# Mutating a minibinder against a minor tail protein

The target was a minor tail protein, or possibly one domain of it. Its binding site spanned several strands and their adjoining loops, where hydrophobic side chains lay among polar and charged ones.

Target sequence: MSTTVIRAIGELTPPPPEPVAVQIVEVHASRIELRAGDQTISVATLFSRGPSWVVDPSIPGVPPCPAFLVTNRSEAIDALTQVGHIYVAAKTGEIK

Starting binder, 86 residues: SLEEKVAKVLEKYADELEKILKENLREFRKALKEARENGESIRQVEAAAVRNLRRQVERLLKENGVSEEVTYDVIDIFLELLFALA

In silico complex, binder last:
């Protein structure tokens, strides 16, 4: 079986779905985003020059959840990480 | 410069931004009054106000092609105004 035939077979067979991945990106001094690729999922916004942050845990296409204050950047990141776990579970767990 | 870009956006969208600020200030003051009367969380009202103002300013500016960096600086300015005027 030649390398060319192997590549041609791969191109005709759709690849398996890629795993759902998220990342936390500090896009501005006052804004941290949870992203899936280029899509923004959830946002934390610095409040009153800090140290508090407002976390908007709402995910696009899901009924909105209340925003809430956290006391520092680390807690904002932790909150967005938890939203990320929920998002990933929803995207992959519903396929189970 | 970034400061000049922010100033130009503030001038260009002044009327729309003022409307957003006035509406959000009215709703924030109303929500604060209700929370105090009902013994409800002031912190929850504050968090909601931040989200509402951010979403509205963000929508206006991004729909009009304003860069993310300028948009986030404008949001910072209007959040300071909201809490200073409340």
């Amino acid at each position: 079986m030649s390398t060319t035939v192997i590549r041609a077979i791969g191109e005709l067979t759709p690849p398996p779905p890629e795993p759902v991945a998220v990342q936390i990106v500090e896009v501005h001094a006052s804004r941290i985003e949870l992203r899936a690729g280029d899509q923004t999922i959830s946002v934390a916004t610095l409040f009153s020059r800090g140290p508090s942050w407002v976390v908007d845990p709402s995910i696009p296409g899901v009924p909105p959840c209340p925003a809430f204050l956290v006391t520092n950047r680390s807690e904002a990141i932790d909150a967005l990480t938890q939203v990320g776990h929920i998002y990933v579970a929803a995207k992959t767990g519903e396929i189970k | 410069s970034l400061e000049e870009k922010v100033a130009k956006v503030l001038e260009k969208y002044a009327d729309e931004l003022e409307k957003i600020l006035k509406e959000n200030l009215r709703e924030f003051r109303k929500a604060l009054k209700e929370a105090r009367e009902n013994g409800e969380s002031i912190r929850q009202v504050e968090a909601a106000a931040v989200r509402n103002l951010r979403r509205q300013v963000e929508r206006l500016l991004k729909e009009n092609g304003v860069s993310e960096e300028v948009t986030y600086d404008v949001i910072d300015i209007f959040l300071e105004l909201l809490f200073a005027l409340a």

On the binder's second helix, Ala47 and Val50 met a largely hydrophobic patch around target Val54, while Arg51, Arg54 and Arg55 formed salt bridges with target Asp56. The third helix added aromatic packing and polar contacts.

All structures and outcomes were computed rather than measured, with binding assessed from the modelled interfaces. Each trial mutated the best binder so far, called the incumbent.

## Trial 1: alanine 47 to tryptophan

Mutating alanine 47 to tryptophan greatly reduced predicted binding. The alanine had nestled against target Val54, Ala67 and Phe68, whereas the variant could not be placed reliably on the target. A bulky indole probably did not fit where a methyl group had sat.

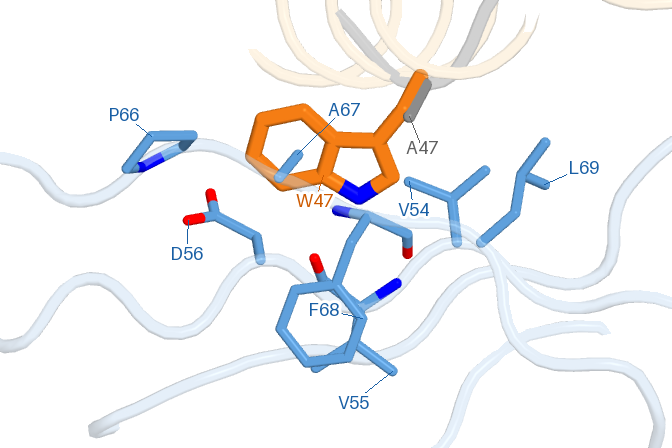
Alanine 47 (gray) to tryptophan (orange), overlaid on the incumbent's pose, with target residues including Val54, Ala67 and Phe68 in blue. Throughout, dashed lines are the polar contacts of just the one model drawn; the text counts only contacts that most of the models share.

## Trial 2: glutamate 46 to glutamine

Changing glutamate 46 to glutamine weakened the modelled interaction. This second-helix glutamate had only grazed target Leu69, a contact too marginal to explain why the neutral amide left the binder's placement uncertain.

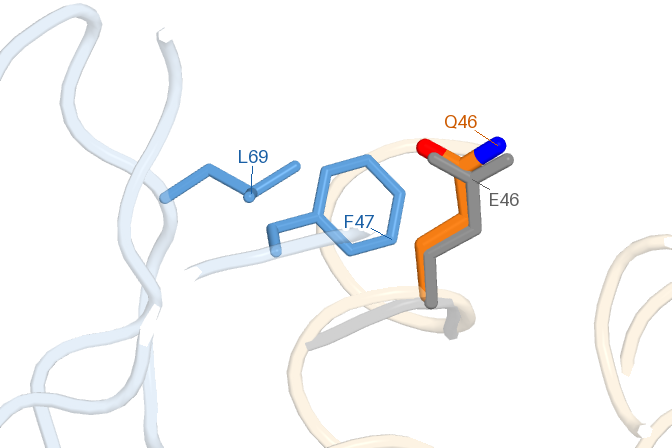
Glutamate 46 to glutamine, with target Phe47 and Leu69.

## Trial 3: glutamate 58 to valine

With glutamate 58 mutated to valine, the design was predicted to bind far worse. The glutamate had formed a salt bridge from the second helix to target Arg31. Valine could not supply that charge, which may be why no dependable complex emerged.

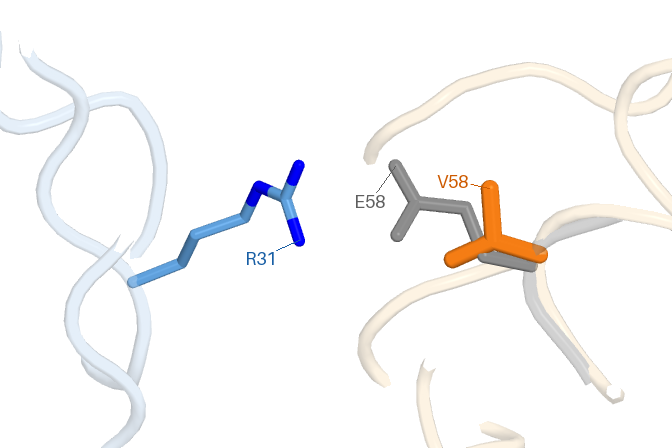
Glutamate 58 to valine, overlaid on the incumbent's pose beside target Arg31.

## Trial 4: aspartate 73 to serine

Predicted affinity decreased on mutating aspartate 73 to serine. The third-helix aspartate had hydrogen-bonded to target His28, and the variant's docking was uncertain. The shorter, neutral serine may have anchored this particular design less well.

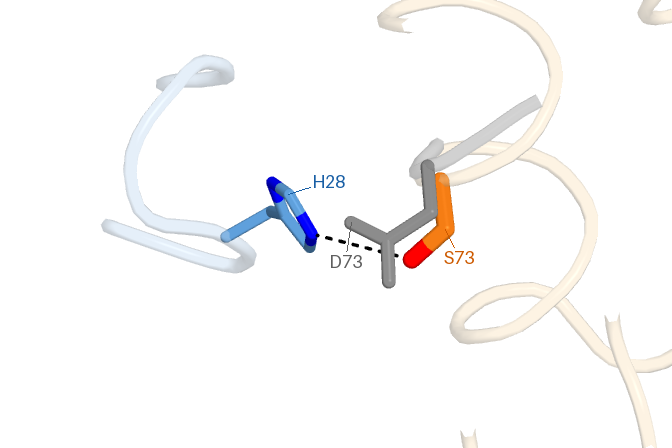
Aspartate 73 to serine, with target His28.

## Trial 5: phenylalanine 28 to leucine and arginine 54 to lysine

Pairing phenylalanine 28 to leucine with arginine 54 to lysine made binding much less likely, by the model. Binder Phe28, in the first helix, had no consistent target contact. Arg54 had lain against target Val43 and Thr45, hydrogen-bonding to the latter and pairing with Asp56. The variant gave no trustworthy pose, and effects on the binder's fold could not be separated from effects at the interface.

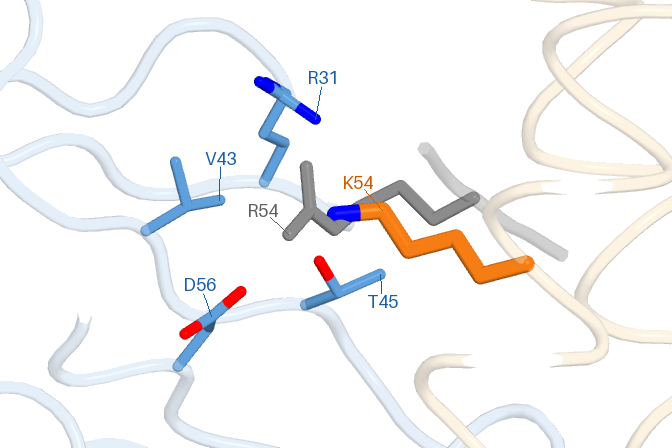
Arginine 54 to lysine, with target Arg31, Val43, Thr45 and Asp56.

## Trial 6: arginine 54 to methionine

The single mutation of arginine 54 to methionine reduced predicted binding. Methionine removed a positive charge near target Arg31, but kept a long side chain without arginine's polar bonds to target Thr45 and Asp56. That may have been a poor exchange, although the complex was too uncertain to confirm it.

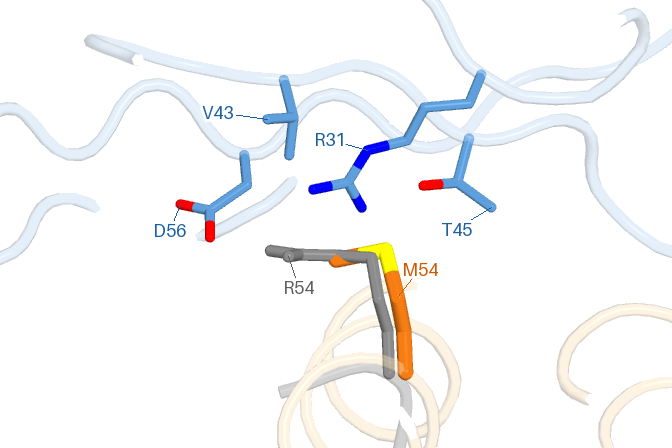
Arginine 54 to methionine, with target Arg31, Val43, Thr45 and Asp56.

## Trial 7: valine 50 to serine and aspartate 76 to serine

Mutating valine 50 to serine and aspartate 76 to serine made the modelled interaction far weaker. Val50 had rested on target Thr45, Phe47 and Val54, while Asp76, in the third helix, had hydrogen-bonded to target Ser30. No convincing pose remained. Lost hydrophobic packing was a plausible cause, but neither mutation was tested alone.

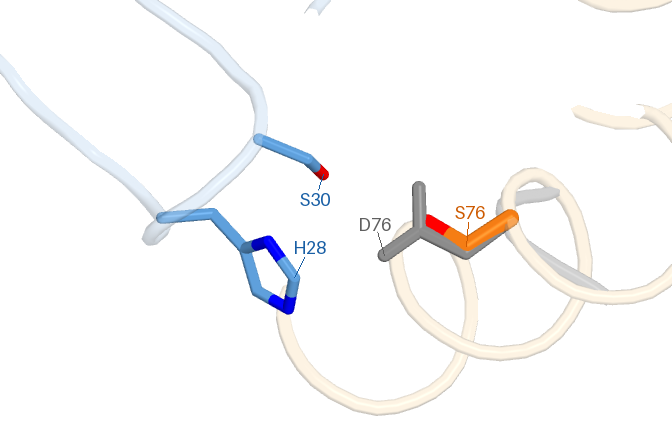
Aspartate 76 to serine, overlaid on the incumbent's pose near target His28 and Ser30.

## Trial 8: valine 45 to alanine and arginine 54 to serine

Together, valine 45 to alanine and arginine 54 to serine improved predicted binding, and this variant became the incumbent. Position 45, in the second helix, made no lasting target contact before or after. Ser54 only brushed target Thr45, giving up the arginine's packing and polar bonds but also its charge near target Arg31.

Elsewhere, binder Glu68 gained a salt bridge with target Arg35, and binder Glu58 came near the like-charged target Glu33. Binder Lys62 no longer lay close to target Arg31, binder Tyr72 lost its hydrogen bond to that residue, and binder Arg51 lost contact with target Pro66. Less repulsion around Arg31 and the new bridge may have outweighed the losses, though neither mutation could be credited alone.

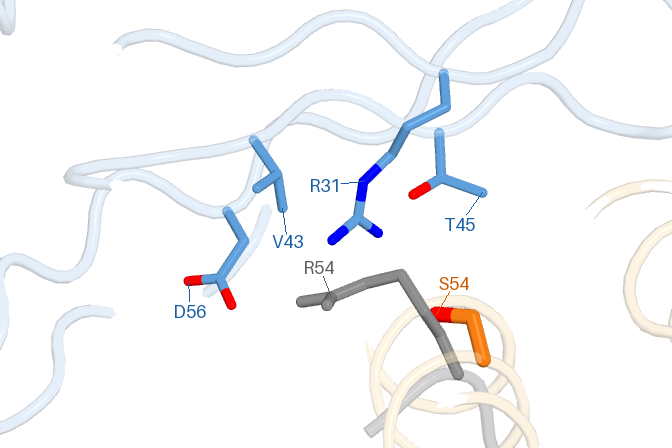
Arginine 54 to serine, with target Arg31, Val43, Thr45 and Asp56.

## Trial 9: alanine 47 to phenylalanine and phenylalanine 83 to methionine

Predicted affinity fell sharply when alanine 47 to phenylalanine was combined with phenylalanine 83 to methionine. Ala47 had fitted against target Val54, Ala67 and Phe68, and the third-helix Phe83 against target Phe47. The variant could not be docked with confidence. Crowding at position 47 would agree with the tryptophan result, but losing the aromatic contact could also have mattered.

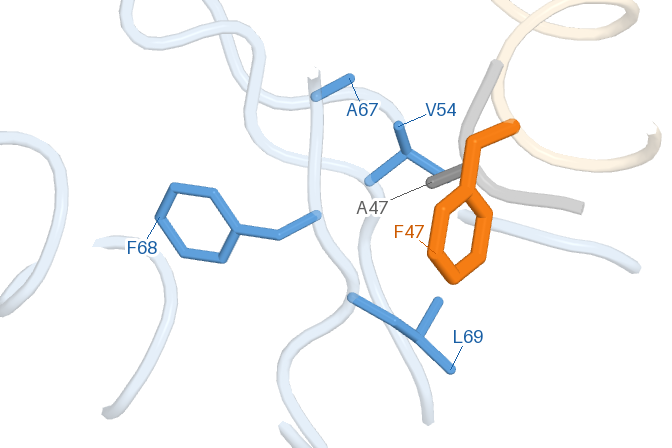
Alanine 47 to phenylalanine, with target Val54, Ala67, Phe68 and Leu69.

## Trial 10: arginine 51 to tyrosine and glutamate 68 to valine

A variant carrying arginine 51 to tyrosine and glutamate 68 to valine was predicted to bind much worse. Arg51 had paired with target Asp56, touched Ala67 and hydrogen-bonded to the Cys65 backbone. Binder Glu68, in the third helix, had bridged to target Arg35. Removing both charges probably cost both salt bridges, but the unreliable pose left each mutation's share unknown.

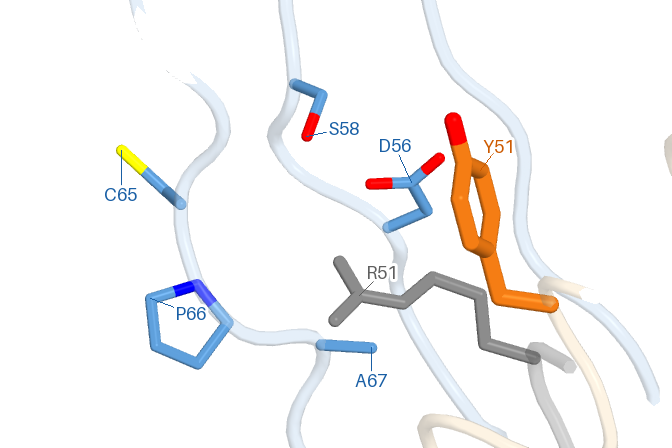
Arginine 51 to tyrosine, with target residues including Asp56, Cys65 and Ala67.

## Trial 11: glutamate 46 to glutamine

Repeated on the current incumbent, glutamate 46 to glutamine greatly increased predicted affinity and was carried forward. Here the glutamate already lay against target Phe47, and glutamine preserved that contact. A neutral amide is generally easier to shield from water than a carboxylate, so it may have suited the aromatic neighbour better. The starting design, in which this mutation had hurt, lacked that contact.

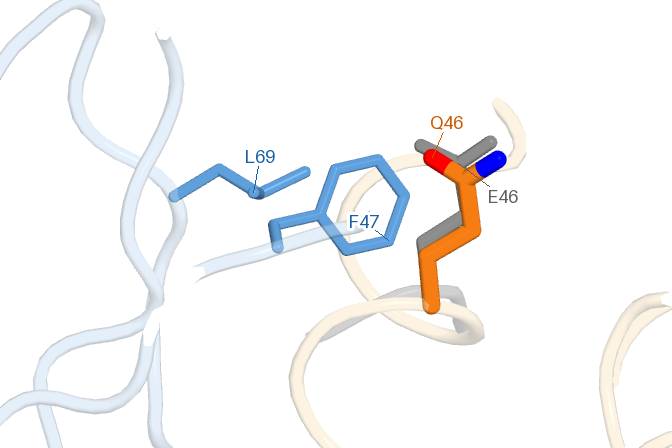
Glutamate 46 to glutamine, with target Phe47 and Leu69.

## Trial 12: glutamate 80 to alanine

Shortening glutamate 80 to alanine greatly weakened the modelled interaction. The third-helix glutamate had formed a salt bridge with Arg49 in a target loop, whereas alanine made no persistent contact. The missing charge pair was the likely cause.

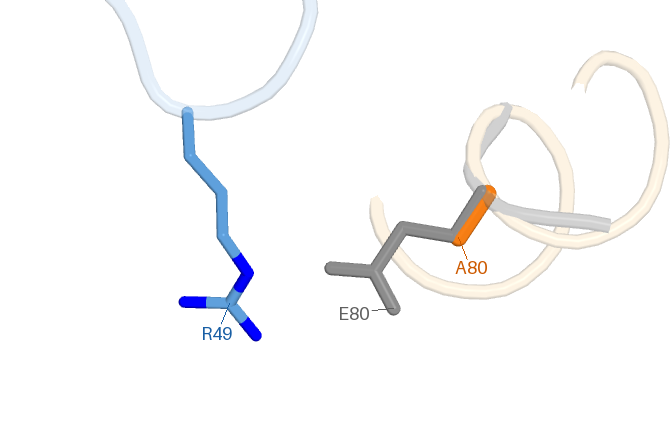
Glutamate 80 to alanine, with target Arg49.

## Trial 13: glutamate 80 to methionine

Mutating glutamate 80 to methionine left the design far less likely to bind, by the model. Methionine reached target Arg49 and lay against it, but formed no salt bridge. Taken with the alanine result, this suggested that the position needed negative charge as well as reach.

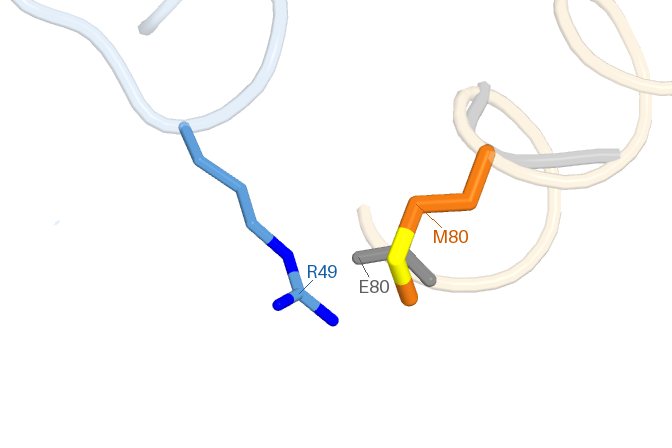
Glutamate 80 to methionine, with target Arg49.

## Trial 14: leucine 81 to arginine

Changing leucine 81 to arginine strengthened the modelled interaction, giving a new incumbent. Neither side chain at this third-helix position engaged the target consistently, so the contacts did not explain the gain.

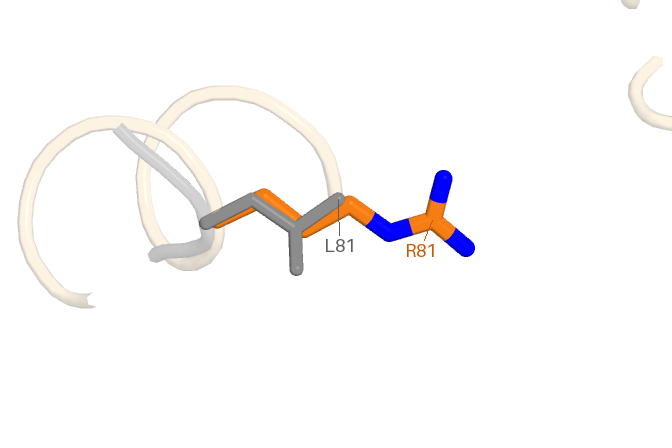
Leucine 81 to arginine, with no target residue near enough to draw.

## Trial 15: aspartate 73 to serine

On this incumbent, aspartate 73 to serine left predicted binding essentially unchanged and was not adopted. Serine retained the hydrogen bond to target His28. Its hydroxyl apparently sufficed here, although the same mutation had set back the starting design.

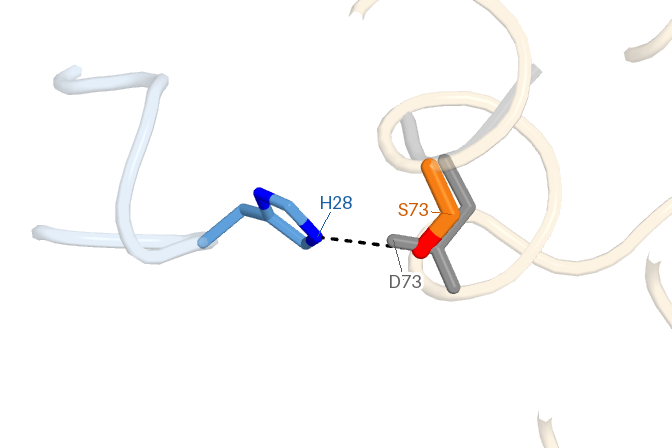
Aspartate 73 to serine, with target His28.

## Trial 16: alanine 47 to glutamate and phenylalanine 83 to glutamine

Combining alanine 47 to glutamate with phenylalanine 83 to glutamine sharply reduced predicted binding. Polar side chains replaced the methyl group facing target Val54, Ala67 and Phe68 and the ring facing target Phe47, and no credible pose resulted. Crowding, charge burial or lost aromatic packing could each have contributed.

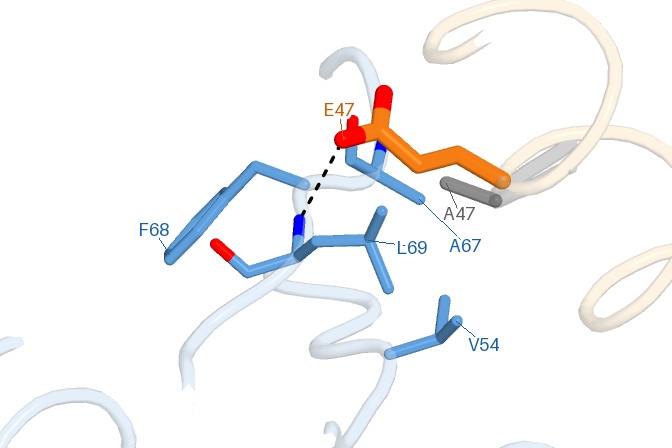
Alanine 47 to glutamate, with target Val54, Ala67, Phe68 and Leu69.

## The resulting design

The best design came from trial 14 and was predicted to bind far better than the start, with a confidently modelled interface. It carried valine 45 to alanine, glutamate 46 to glutamine, arginine 54 to serine and leucine 81 to arginine.

Final sequence: SLEEKVAKVLEKYADELEKILKENLREFRKALKEARENGESIRQAQAAAVRNLSRQVERLLKENGVSEEVTYDVIDIFLERLFALA

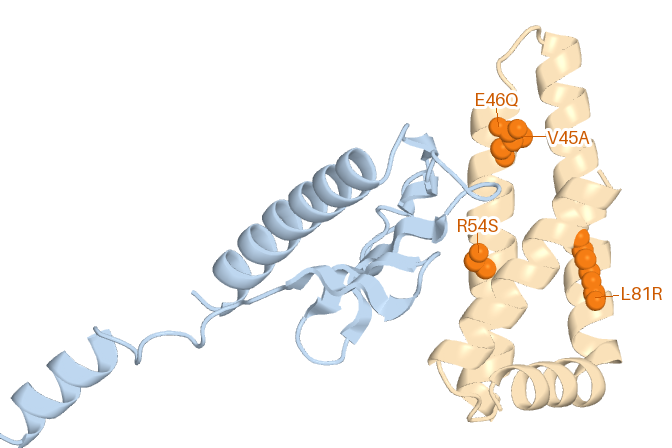
The final complex, with the target pale blue, the binder pale orange and the mutated side chains as orange spheres.

## What the predictions favored

At the hydrophobic patch, the predictions favored compact nonpolar side chains: binder Ala47 against target Val54, Ala67 and Phe68, and binder Val50 against target Thr45, Phe47 and Val54. The binder's aromatic Phe83 and neutral Gln46 also met target Phe47, although glutamine helped only with Ala45 and the small Ser54 in place.

Around that patch they favored complementary charges, most clearly binder Glu80 opposite target Arg49, along with binder Arg51 and Arg55 opposite target Asp56, and binder Glu68 opposite target Arg35. Binder Tyr72, Asp73 and Asp76 supplied hydrogen bonds to target Glu33, His28 and Ser30, respectively. Support for binder positions 50, 51, 68, 76 and 83 came only from contacts and paired mutations, and positions 55 and 72 were never varied.

By these predictions, the changes to avoid were bulk at binder position 47, loss of the negative charge at 80, valine at 58 in the starting design and, less certainly, polar replacements at 47, 50 and 83.